The target is a HIRAN domain-containing protein from Sphingomonas.

Target sequence: MGCNDFSLPAVGEVYDNEDGTSRQDELRLLVPGDVLALVREPDNPHDRMAVAIFTARGVRVGYLRRDRAVWVGSKIDRGYPINVIVERVKGAHLQGAKLGLVMRVNMDGEEPELDEQPVRRAAA

Starting minibinder: MILFMTLSDMIIFVYANFPEAFDNLMISLFKIKDRFGDRVYIKIDLEKKKYKINLPSELSEKEKKLLEKFFKFAFEQLVKSYKAQ

Every structure and outcome here was predicted by computer, and none was checked in the lab.

The first step was E20Y, at a binder loop glutamate that rested against the target's Arg78. On this prediction, E20Y would make binding weaker. The mutant could not be placed reliably on the target, so no contacts explained the loss. The starting design remained the parent, the best design so far and the basis for the next mutation.

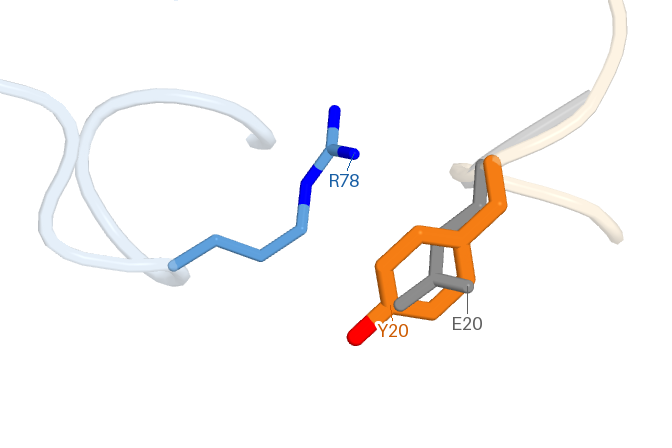
E20Y beside the target's Arg78, with the old side chain gray, the new one orange and target residues blue. In every panel, a dashed line is a polar contact in that particular model; the description keeps to bonds found in a majority of the models.

K33I replaced a lysine in the binder's second helix that formed a salt bridge with the target's Asp67 and lay near its Arg65. Here was the call for K33I: predicted binding was up sharply. The isoleucine only grazed the target's Asp67 and Arg68. Removing a positive charge beside Arg65 probably mattered more than losing the salt bridge. This became the parent.

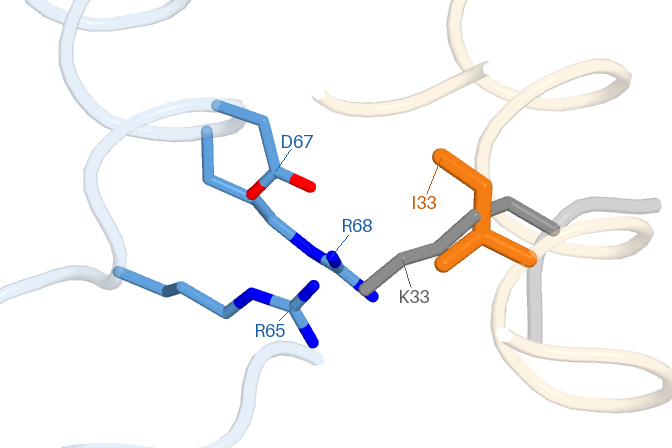
K33I with the target's Arg65, Asp67 and Arg68.

One helical turn away, F30N changed a phenylalanine that lay against the target's Asp67, Arg68 and Trp71. F30N improved predicted binding. The asparagine still touched Trp71 and made hydrogen bonds to Arg68 and the backbone of the target's Ser7, while the binder's Ile33 settled against Arg68. This partly polar patch seemed to suit an amide better than an aromatic ring. F30N was carried forward.

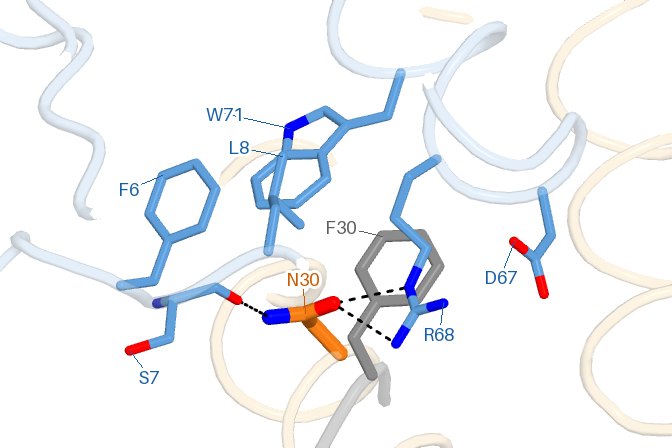
F30N among the target's Ser7, Asp67, Arg68 and Trp71.

M26A shortened a second-helix methionine that leaned on the target's Trp71. By this prediction, M26A would weaken binding. Alanine still reached Trp71, but contacts shifted elsewhere, and the losses included the hydrogen bond from the binder's Asn30 to the target's Ser7. Methionine's length may have helped seat the helix, and it stayed.

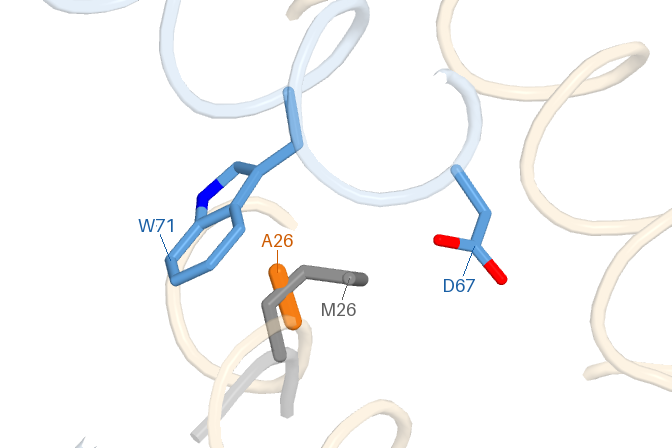
M26A near the target's Asp67 and Trp71.

Next door, I27L altered an isoleucine touching the target's Asn4, Phe6 and Trp71. The call for I27L was that modelled binding went down. Leucine met the same partners, with small changes elsewhere, so the contacts offered no clear explanation. The parent kept Ile27.

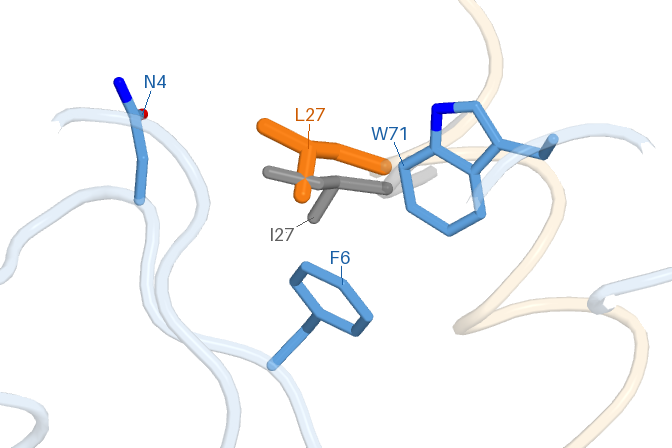
I27L with the target's Asn4, Phe6 and Trp71.

A74V changed an alanine in the binder's third helix that had no consistent contact with the target. A74V strengthened predicted binding. Valine made no lasting contact either, so the interface did not explain the gain, though better packing within the binder was one possibility. The parent now carried K33I+F30N+A74V.

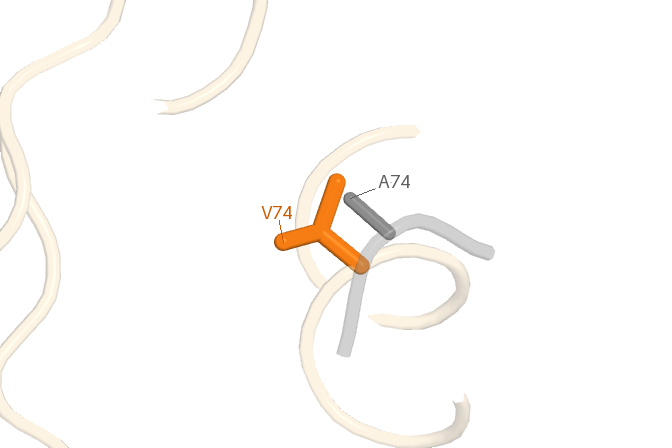
A74V, with no target residue close enough to draw.

In the first helix, Y15A removed a ring that lay across the target's Val70, Trp71 and Ser74. On this prediction, Y15A would make binding much weaker. Alanine kept touching Val70 and Trp71 but missed Ser74, and the binder's Asp23 lost its salt bridge to the target's Arg78. A methyl group probably covered too little of this largely hydrophobic surface. The mutation was dropped.

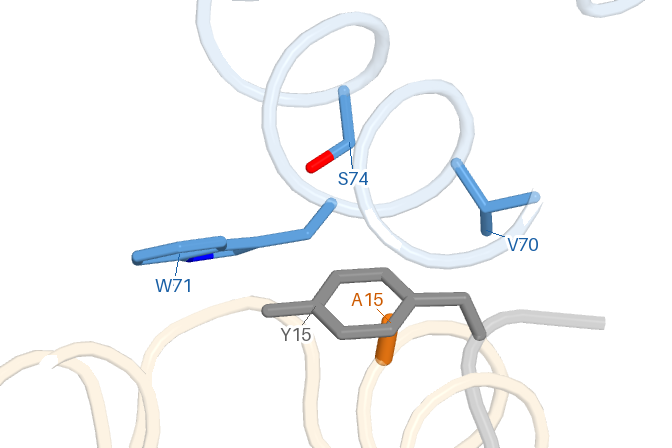
Y15A facing the target's Val70, Trp71 and Ser74.

S8L replaced a first-helix serine that sat against the target's Asp67 and hydrogen-bonded to it. Here was the call for S8L: computed binding was far down. No dependable bound structure emerged. Leucine has no hydroxyl to offer a carboxylate, so the missing hydrogen bond was a likely cause. Ser8 stayed.

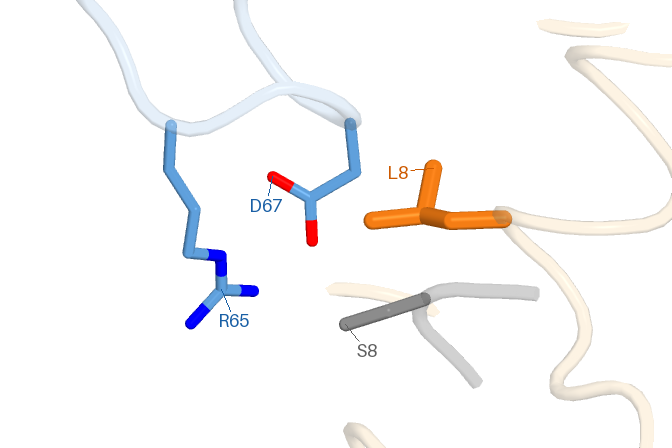
S8L near the target's Arg65 and Asp67.

Y15F took only the hydroxyl from the binder tyrosine covering the target's Val70, Trp71 and Ser74. Y15F weakened predicted binding. Phenylalanine held on to Val70 and Trp71 but, like alanine, lost Ser74. Since it cost less than alanine had, both ring and hydroxyl appeared to contribute, and the parent kept its tyrosine.

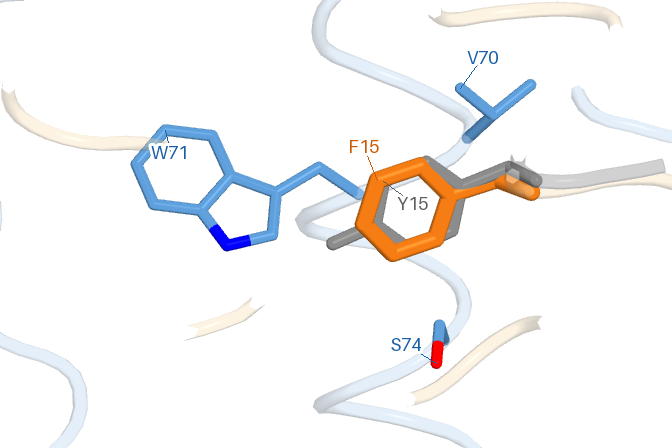
Y15F with the target's Val70, Trp71 and Ser74.

E20K reversed the charge of the binder loop residue resting on the target's Arg78. By this prediction, E20K would leave binding about the same. Lysine lay against Arg78 too, suggesting that charge mattered little here and that tyrosine's problem had been something else, perhaps its bulky ring. The parent was unchanged.

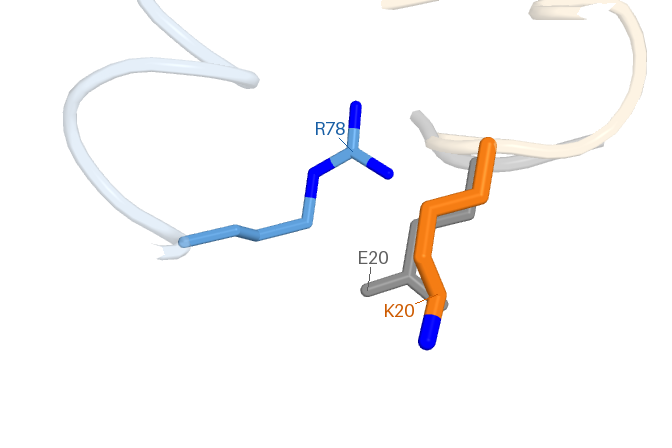
E20K beside the target's Arg78.

I12L moved the branch point of a first-helix side chain nestled against the target's Arg66 and Asp67. The call for I12L was a steep fall in predicted binding. The binder's placement became uncertain, leaving no new contacts to read. Because the two residues match in size and are similarly hydrophobic, shape was the likely issue. Ile12 was retained.

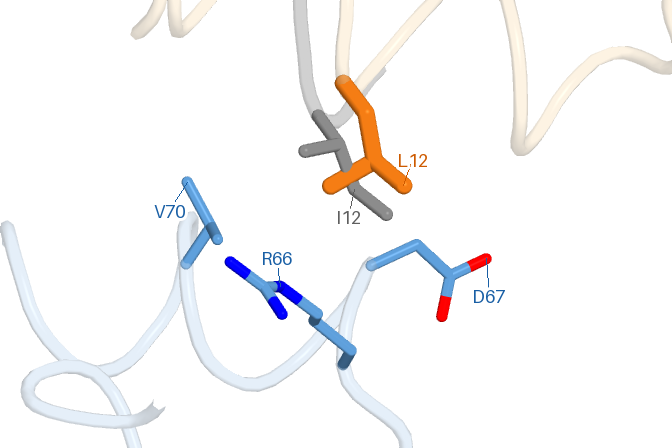
I12L among the target's Arg66, Asp67 and Val70.

M26L put a branched side chain in place of the binder methionine on the target's Trp71. M26L greatly weakened predicted binding and was discarded. The model found no convincing way to dock it. Leucine may have crowded a space that flexible methionine could thread through and alanine had merely underfilled.

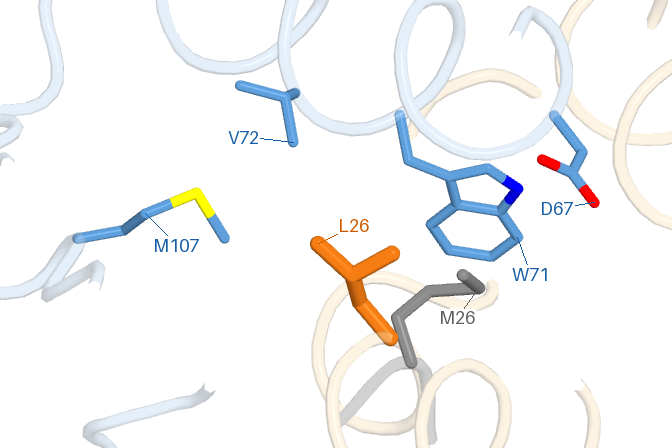
M26L with the target's Asp67, Trp71, Val72 and Met107.

P19V replaced a binder loop proline that only brushed the target's Ser74 and Arg78. On this prediction, P19V would make binding far weaker. Valine had no persistent target contact, although the neighboring Glu20 gained a salt bridge to Arg78. These changes hardly explained so large a loss; proline's rigid ring may have shaped the turn between the first two helices. Pro19 stayed.

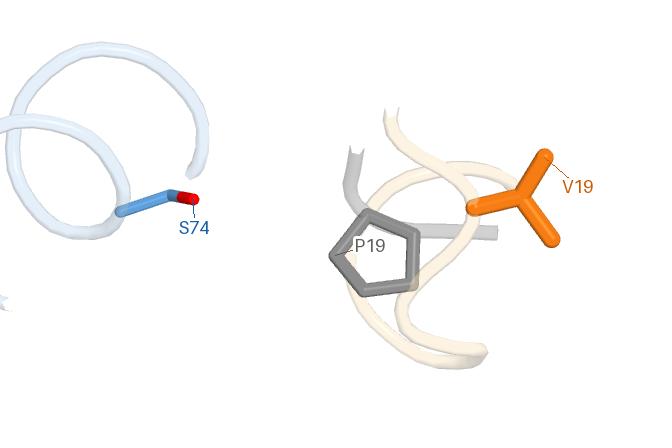
P19V near the target's Ser74.

N30F restored the original phenylalanine where the binder's asparagine touched the target's Trp71 and hydrogen-bonded to its Arg68 and Ser7 backbone. Here was the call for N30F: expected binding was down. The ring returned to Asp67, Arg68 and Trp71 without those hydrogen bonds, and the binder's Ile27 and Ile33 lost their respective contacts with the target's Asn4 and Arg68. That supported the earlier case for an amide, and Asn30 remained.

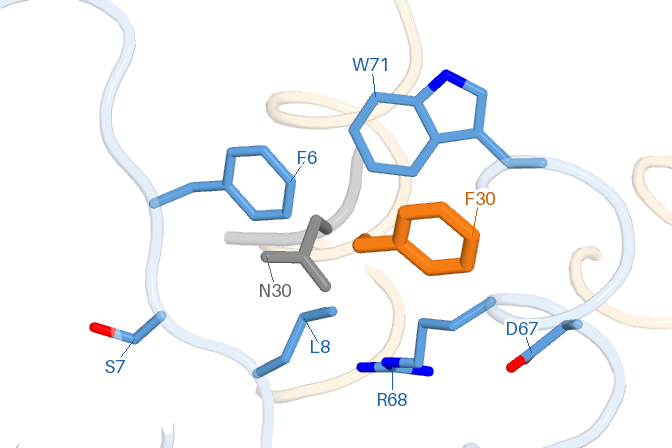
N30F among the target's Ser7, Asp67, Arg68 and Trp71.

S8A removed the binder hydroxyl that hydrogen-bonded to the target's Asp67. S8A sharply weakened predicted binding, and the modelled complex was too uncertain to interpret. With small alanine and bulky leucine both faring badly, the lost hydroxyl was a better explanation than crowding. The parent kept its serine.

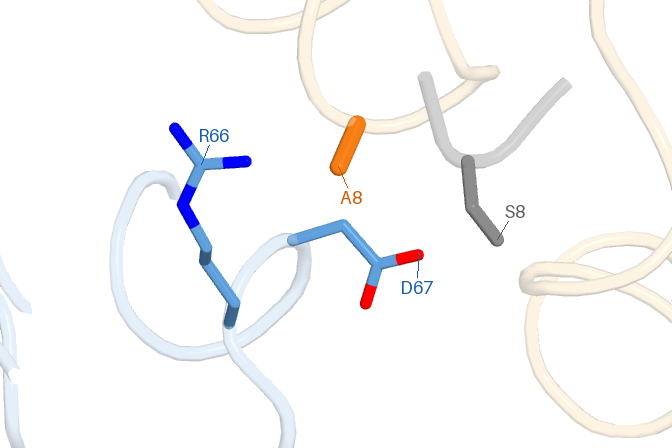
S8A beside the target's Arg66 and Asp67.

D23E lengthened a second-helix aspartate that lay against the target's Lys75 and formed a salt bridge with its Arg78. By this prediction, D23E would make binding much weaker. No trustworthy bound arrangement was found. The charge was the same, so the extra methylene plausibly put the carboxylate out of position. The mutation was set aside.

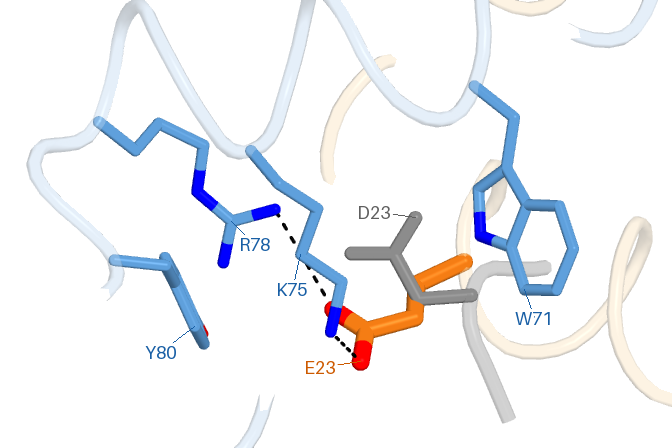
D23E with the target's Trp71, Lys75, Arg78 and Tyr80.

M26N swapped the binder methionine against the target's Trp71 for a short polar amide. The call for M26N was that predicted binding fell a long way, and the parent stood. The mutant had no well-defined position on the target. Together with alanine and leucine, it suggested that this site preferred a long, flexible, nonpolar side chain.

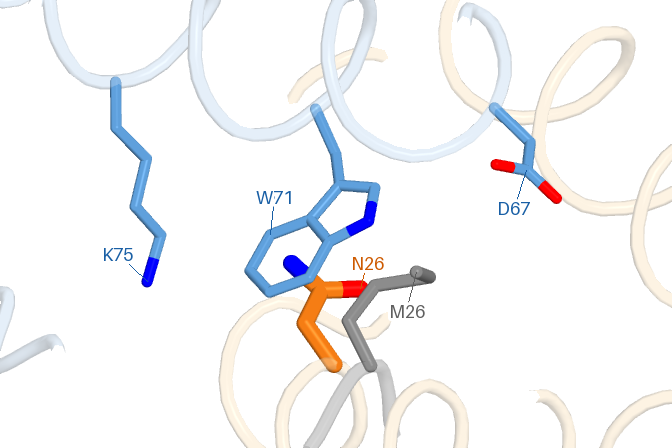
M26N near the target's Asp67, Trp71 and Lys75.

The best design overall was K33I+F30N+A74V, with a confidently modelled interface and far better predicted binding than the start.

Final sequence: MILFMTLSDMIIFVYANFPEAFDNLMISLNKIIDRFGDRVYIKIDLEKKKYKINLPSELSEKEKKLLEKFFKFVFEQLVKSYKAQ

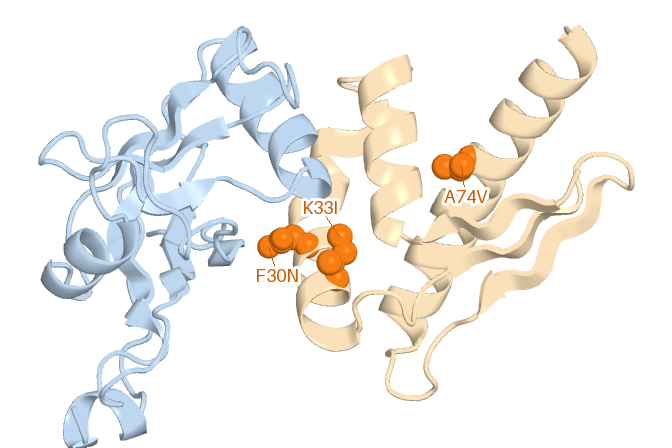
The whole final complex, with the target pale blue, the binder pale orange and the side chains changed by K33I+F30N+A74V as orange spheres.

The predictions favored a binder that laid two helices over the target's helical stretch from Arg66 to Arg78. Around the target's Trp71, they preferred tyrosine at binder position 15, methionine at 26 and isoleucine at 27, with another isoleucine at 12 against the target's Arg66 and Asp67. Short polar side chains framed that packing: the binder's Ser8 bonded to the target's Asp67, its Asp23 paired with the target's Arg78, and its Asn30 reached the target's Arg68 and Ser7 backbone. The binder's Asp34 also paired with Arg68, though it was never varied.

Elsewhere on the binder, the predictions favored uncharged isoleucine at 33, proline at 19 and valine at 74, while position 20 accepted either glutamate or lysine. They argued against lysine near the target's Arg65, tyrosine at 20, phenylalanine at 30, and losing the hydroxyl at 8 or 15. Even conservative swaps deserved caution: leucine at 12, 26 or 27 and glutamate at 23 all lowered predicted binding, suggesting that this surface was as particular about shape and reach as about chemistry.